Target, a Dabb family protein from Chloroflexia bacterium: MVIHTVFFRYRSTATPDQIDEVQSAIAGLVERVPGVGRFQAGGNVSPEAGSHGHGYDWGFVMTFPDLAARDAYIAHPDYSAAAALVEPVVEAAMVFDIGA

Starting minibinder: SIETYTISELVELAEETGDPALATIAAVAQYAAEEFGFSENATVTIERDEDGEVTHARLRPSDDDDDQ

Computed backbone of the complex, before any changes:
């Protein structure tokens, strides 16, 4: 099983509407892309997280049965469409893949 | 660049550099090792872009058949 974890730091210029659009696009991938097992997402609730403190504002987790399913998800056209929405809104993204 | 560390090496690197991405990766790796039963030999591969920002990390358990 692969646990695909992604963290975002939003640009200081990102609007609430742009952030909502990005977050909705990510959540929508679960419905449209086959092979996504579990999905959870949320904001950084650490007391230390302040404005951009500790590096990231928001994150999500997706599970896949194997690396092939995860690679197919990355290759999916809907993933590419979501990534295009992310680019102008997210200052930095970090992908953390966990093999379980 | 691509570099590989044990979890404890990564914890030390995060403390030495003050890099919040490394600190985040180390914390997630420690949690995953405890919750999912990864061995103490589990490793994290870190990939950085041209500006030195961490873009990808991969935690692998030591039980990888590719090495056999």
């Amino acid at each position: 099983m692969v646990i695909h974890t992604v963290f975002f730091r939003y640009r200081s210029t990102a609007t609430p509407d742009q952030i909502d659009e990005v977050q909705s696009a990510i959540a929508g991938l679960v419905e449209r892309v086959p092979g996504v097992g579990r999905f959870q997402a949320g904001g950084n609730v650490s007391p230390e997280a302040g404005s951009h403190g500790h590096g990231y504002d928001w994150g999500f987790v997706m599970t896949f049965p194997d690396l092939a399913a995860r690679d197919a998800y990355i290759a999916h056209p809907d993933y590419s469409a979501a990534a295009a929405l992310v680019e102008p809104v997210v200052e930095a993204a970090m992908v953390f893949d966990i093999g379980a | 660049s691509i570099e590989t560390y044990t979890i404890s090496e990564l914890v030390e690197l995060a403390e030495e550099t003050g890099d919040p991405a490394l600190a985040t990766i180390a914390a997630v790796a420690q949690y995953a090792a405890e919750e999912f039963g990864f061995s103490e030999n589990a490793t994290v591969t870190i990939e950085r872009d041209e500006d030195g920002e961490v873009t990808h990390a991969r935690l692998r358990p030591s039980d990888d058949d590719d090495d056999q």

All structures here are modelled, so every effect on binding is a prediction rather than a measurement.

## Helix 2 and strand 3

What does I25L + H56Y do to the starting design?

Prediction: The pair is predicted to strengthen binding greatly. Binder Leu25, in helix 2, keeps isoleucine's contacts with target Met94 and Phe96, and nearby Ala29 now reaches Phe96 too. In strand 3, binder His56 rested against target Val95. The longer tyrosine also meets target Asp97 and hydrogen bonds to it, plausibly contributing to the gain. Both replacements enter the running best.

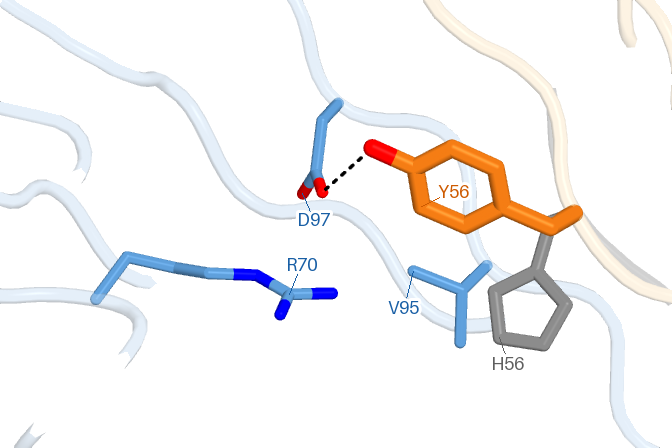
H56Y beside target Arg70, Val95 and Asp97, with the old side chain gray, the new one orange and target residues blue. Each close-up shows one of several predicted models, with close polar atoms joined by dashes; the discussion ignores those that don't recur across predictions.

## Two loop aspartates

How does D51H + D67L compare with the running best?

Prediction: The effect is predicted to be neutral. Two negative charges leave the binder's loops, but neither position holds a steady target contact before or after. The running best stays.

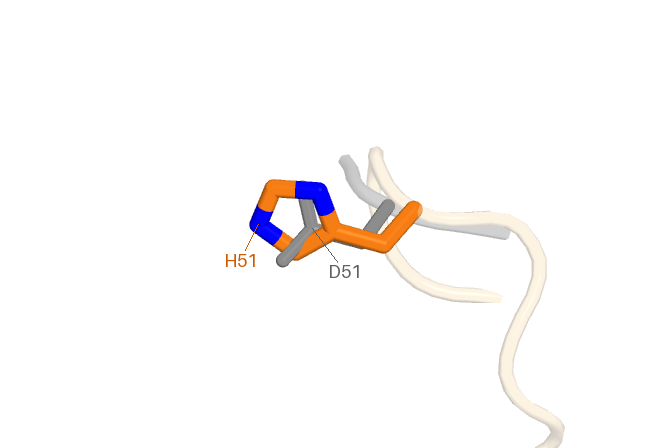
D51H, with no target residue close enough to draw.

## An aromatic ring at 25

What happens with L25F + R58K?

Prediction: The variant scores far below the running best, with no reliable binding pose. Binder Leu25 sat against target Met94 and Phe96, where a rigid ring may be too bulky. Binder Arg58 only grazed the target and lysine keeps its charge, making position 25 the likelier cause.

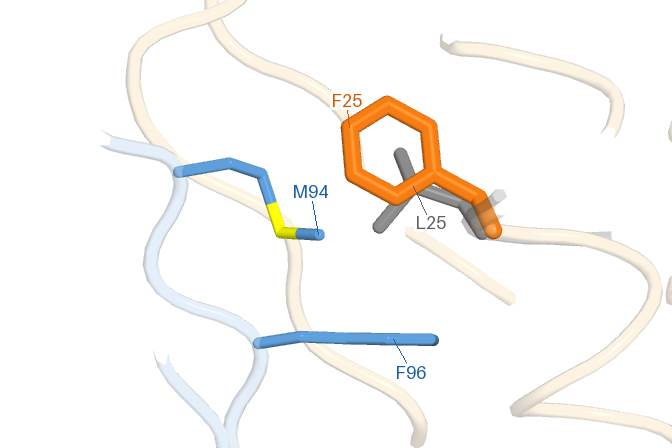
L25F with target Met94 and Phe96.

## Proline 20 and leucine 59

What is the effect of P20E + L59I?

Prediction: The modelled interface deteriorates sharply, and the binder cannot be placed with confidence. Its Pro20, in helix 2, lay against target His54 and Gly55. Its Leu59, in strand 3, contacted target Phe96 and Ile98 and formed backbone hydrogen bonds with Asp97 and Gly99. Either the new charge or isoleucine's branching next to the backbone could disturb the fit.

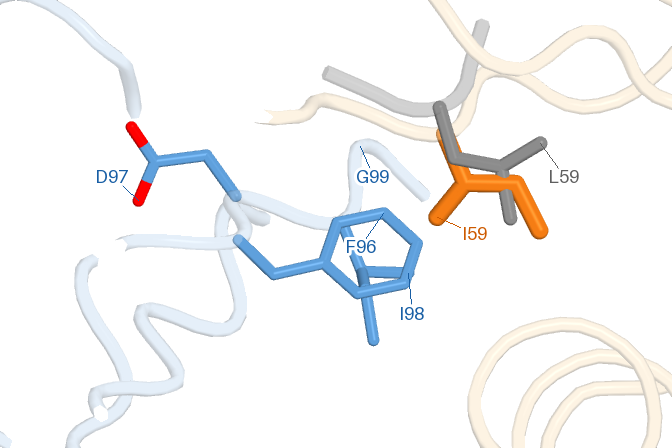
L59I with target Phe96, Asp97, Ile98 and Gly99.

## Helix, strand and loops

How does L25I + F38L + A57R + P61K fare?

Prediction: It is predicted to weaken binding severely, leaving no trustworthy pose. Binder Ala57 lay against target Phe96 while its backbone paired with Val95 and Asp97, so a long, charged arginine may not fit. Isoleucine at 25 was accommodated in the starting design, and binder Phe38 and Pro61 only brushed the target. That makes A57R the main suspect, though it is not isolated.

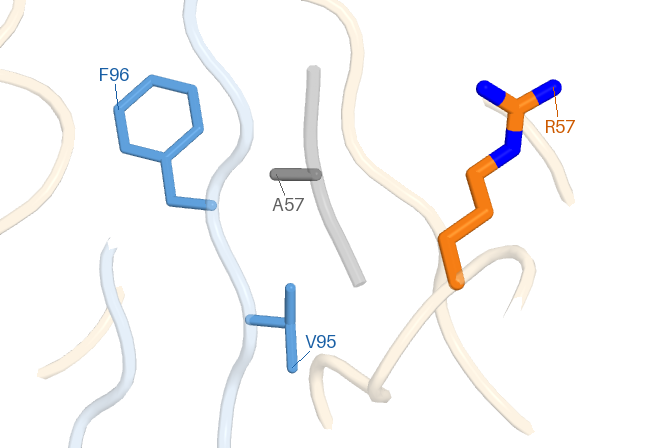
A57R with target Val95 and Phe96, the variant laid onto the earlier design's pose.

## Valines in strand 3

What does A57V + L59V do?

Prediction: This pair is predicted to be strongly deleterious, and no convincing complex forms. Valine generally suits strands, but both binder positions face target Phe96. It adds bulk at 57 and shortens the reach at 59, and either could upset the backbone pairing.

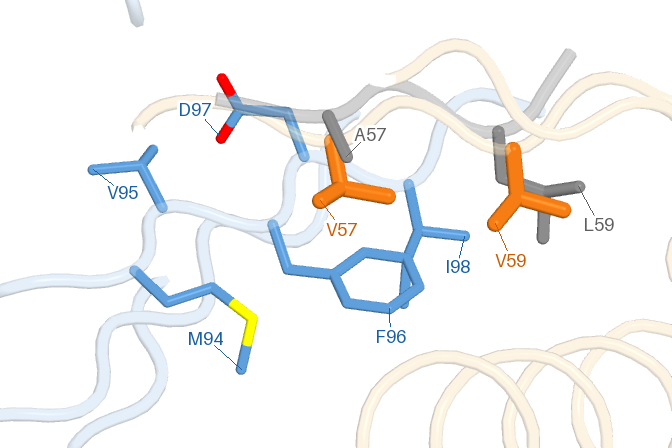
A57V + L59V with target Met94, Val95, Phe96, Asp97 and Ile98.

## Methionine and serine

Where does L25M + L59S land?

Prediction: It scores far below the running best, without a dependable pose. The binder's two leucines together covered target Met94, Phe96 and Ile98. Methionine remains hydrophobic, but small, polar serine would probably leave part of that surface uncovered.

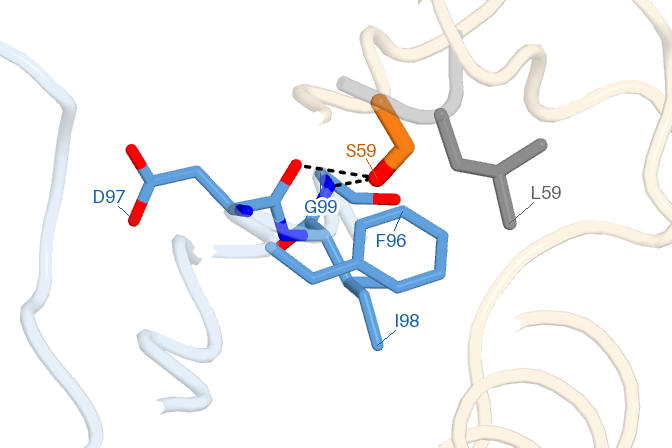
L59S with target Phe96, Asp97, Ile98 and Gly99.

## In and around strand 3

What follows from E40M + T55I + R58T?

Prediction: The modelled interface improves. Binder Ile55 keeps threonine's backbone hydrogen bond to target Val95. Binder Thr58, like the arginine before it, only skims target Phe96 and Asp97, and loop position 40 stays out of steady contact. The contacts do not explain the gain, although isoleucine and threonine may help hold the strand's shape. All three replacements are carried forward.

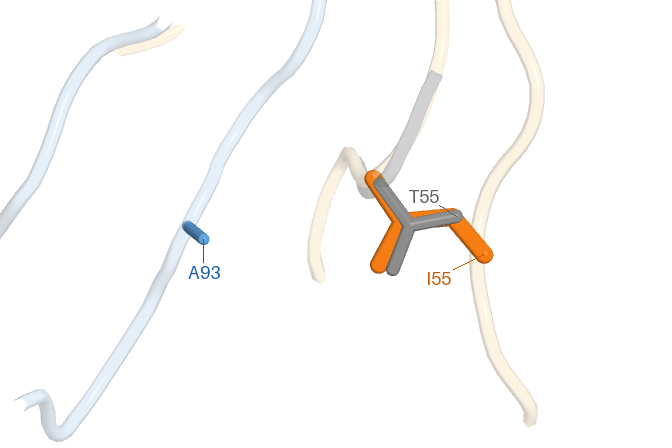
T55I with target Ala93.

## Three rings and a glutamine

How does A21F + F36Y + L59H + R60Q compare?

Prediction: Binding is predicted to weaken drastically, and the pose becomes uncertain. In helix 2, binder Ala21 touched target Tyr56, and binder Phe36 met target Met1, Ile3 and Ala100. The variant adds bulk at the first site, a hydroxyl at the second and a polar ring in place of Leu59. Any of these could be costly, whereas binder Arg60 had little contact to lose.

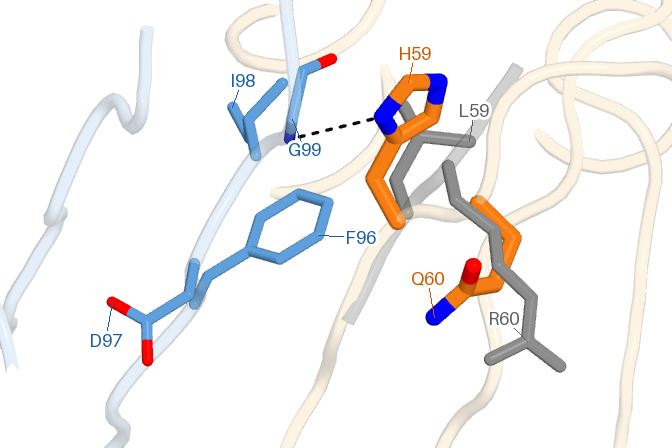
L59H + R60Q with target Phe96, Asp97, Ile98 and Gly99.

## A proline in strand 3

What does F38Q + V54T + A57P change?

Prediction: The set is predicted to be highly deleterious, with no credible pose. Proline lacks the amide hydrogen that binder Ala57 could offer in pairing with the target strand. The loop replacements also put polar groups where binder Phe38 met target Ile98 and binder Val54 met target Met94.

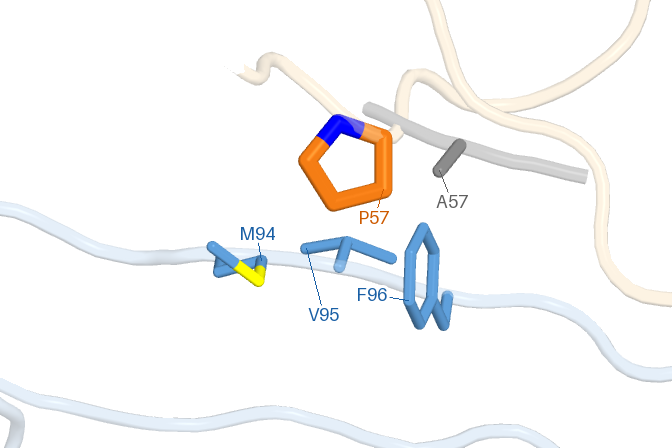
A57P with target Met94, Val95 and Phe96.

## Helix 1 and two loops

What is the outcome of E15R + A42S + D67L?

Prediction: The variant scores about level with the running best, which stays. None of these binder positions steadily touches the target, even with the charge reversed at 15. Binder Phe38 loses its contact with target Ile98, at no evident cost.

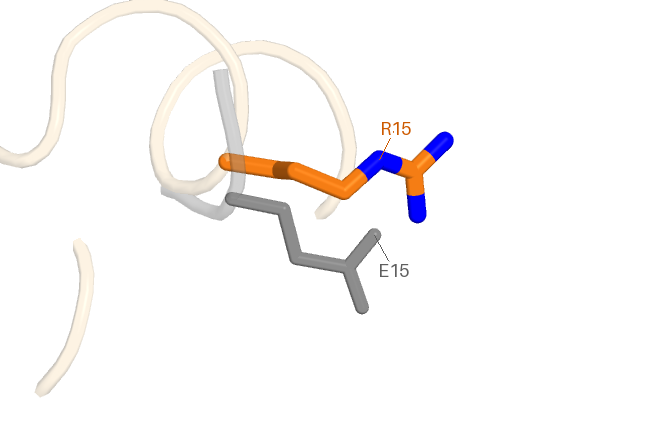
E15R, with no target residue near enough to show.

## Two neighbours of target Ile98

How does the binder respond to A32E + L59M?

Prediction: The modelled interface deteriorates greatly. Binder Glu32, in helix 2, still touches target Ile98, and Met59 keeps leucine's contacts and backbone bonds. The contacts alone therefore do not explain the drop. A carboxylate against a hydrophobic side chain may be costly, and flexible methionine may fit less snugly.

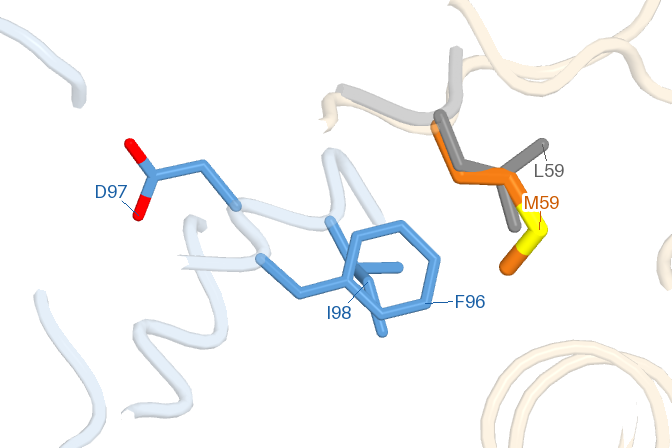
L59M with target Phe96, Asp97 and Ile98.

## Helix 2 and the loop aspartates

What does A23N + Y31W + D51H + D67L do?

Prediction: It is predicted to strengthen binding. Binder Tyr31 had no steady target contact, but the larger tryptophan reaches target Ile3, while binder Val28 loses touch with target Phe7. The other three positions remain out of contact, and D51H + D67L was neutral earlier. Trp31 is thus the likeliest contributor, though Asn23 cannot be excluded. All four join the running best.

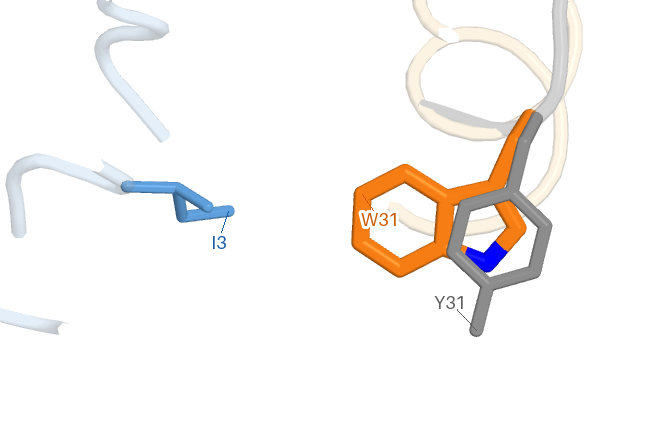
Y31W with target Ile3.

## Positions 36, 56, 59 and 66

What comes of F36I + Y56N + L59V + D66L?

Prediction: The combination scores far below the running best and has no well-defined pose. Three binder contact residues shrink at once: Phe36 by target Met1, Ile3 and Ala100, Tyr56 by Val95 and Asp97, and Leu59 by Phe96 and Ile98. Lost packing is a plausible cause, since binder Asp66 had no steady contact.

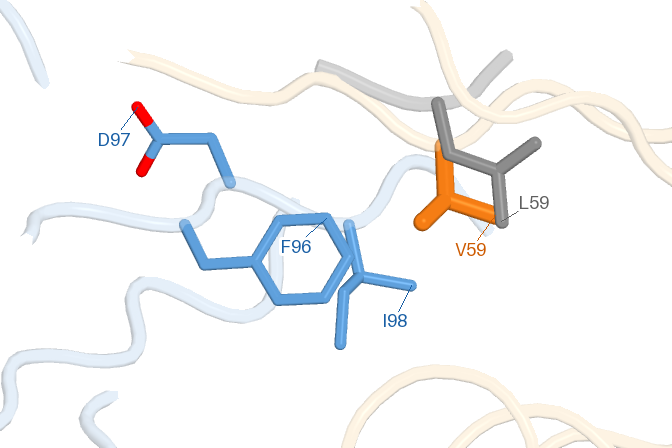
L59V with target Phe96, Asp97 and Ile98.

## Glutamate and glycine in loops

How does D19E + D63G fare?

Prediction: The modelled interface is essentially unchanged. Neither binder loop position engages the target, whether its side chain is lengthened or removed. The running best stays.

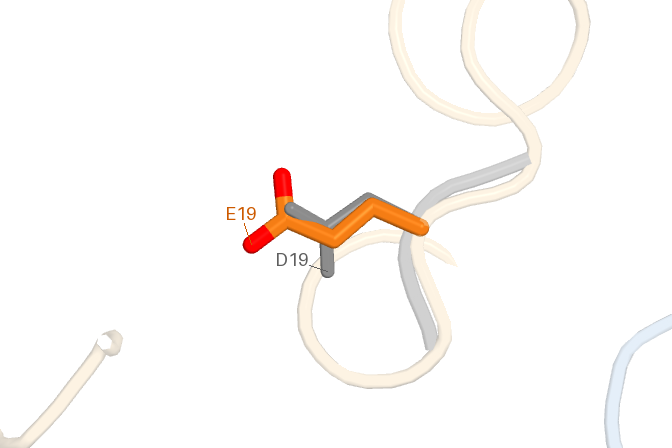
D19E, with no target residue within drawing range.

## An aromatic ring at 59

What is the effect of L59F + D66E?

Prediction: The pair is predicted to weaken binding substantially. Binder Phe59 retains leucine's contacts with target Phe96 and Ile98 and its backbone bonds, but binder Phe38 loses Ile98. That loss was tolerated earlier, so it hardly explains the result. Since D66E is conservative and out of contact, the ring probably fits this site less well than leucine.

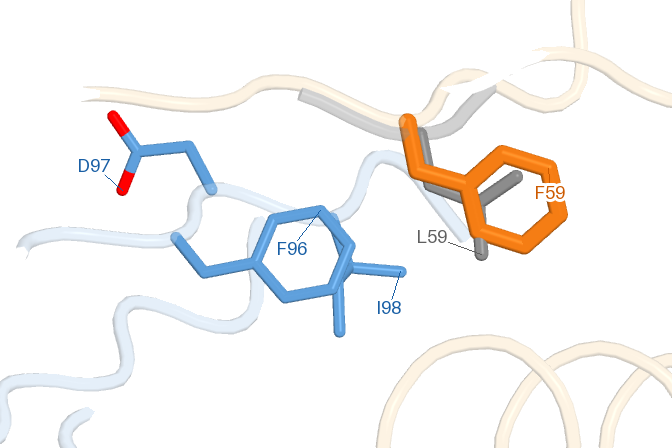
L59F with target Phe96, Asp97 and Ile98.

## The overall best design

The best design combines I25L + H56Y, E40M + T55I + R58T and A23N + Y31W + D51H + D67L. It has a confidently modelled interface and scores far above the start.

Final sequence: SIETYTISELVELAEETGDPALNTLAAVAQWAAEEFGFSMNATVTIERDEHGEVIYATLRPSDDDDLQ

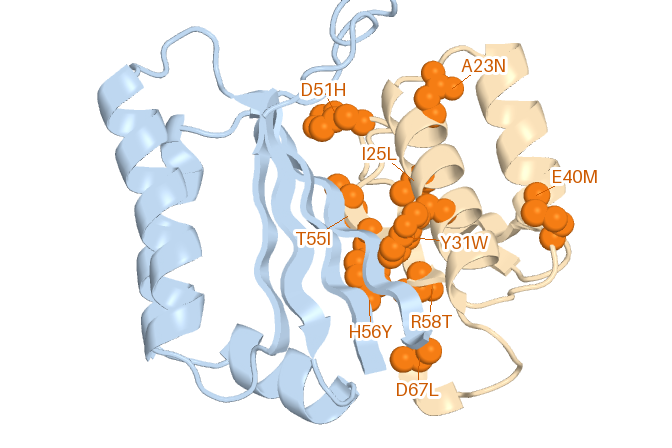
The final complex, with the target pale blue, the binder pale orange and side chains that differ from the start as orange spheres.

## What this target wants

The predictions favor a binder strand that pairs with target Val95, Asp97 and Gly99 through the backbones of binder residues 55, 57 and 59. Along it, they favor small Ala57 against target Phe96, Leu59 against Phe96 and Ile98, and Tyr56 hydrogen bonding to Asp97.

Beside that strand, the models favor a largely hydrophobic helix face. Binder Leu25, Val28, Ala29 and Ala32 cover target Met94, Phe96 and Ile98, while the large rings of Trp31 and Phe36 meet target Ile3. At the helix's start, compact Pro20 and Ala21 sit against the target loop from His54 to Tyr56.

The predictions argue against bulk or proline at binder position 57, charge at 32 and a ring at 25. They also argue for keeping Leu59, since every variant replacing it scores far lower, although each carries other replacements too. Changes confined to positions away from the target make little predicted difference.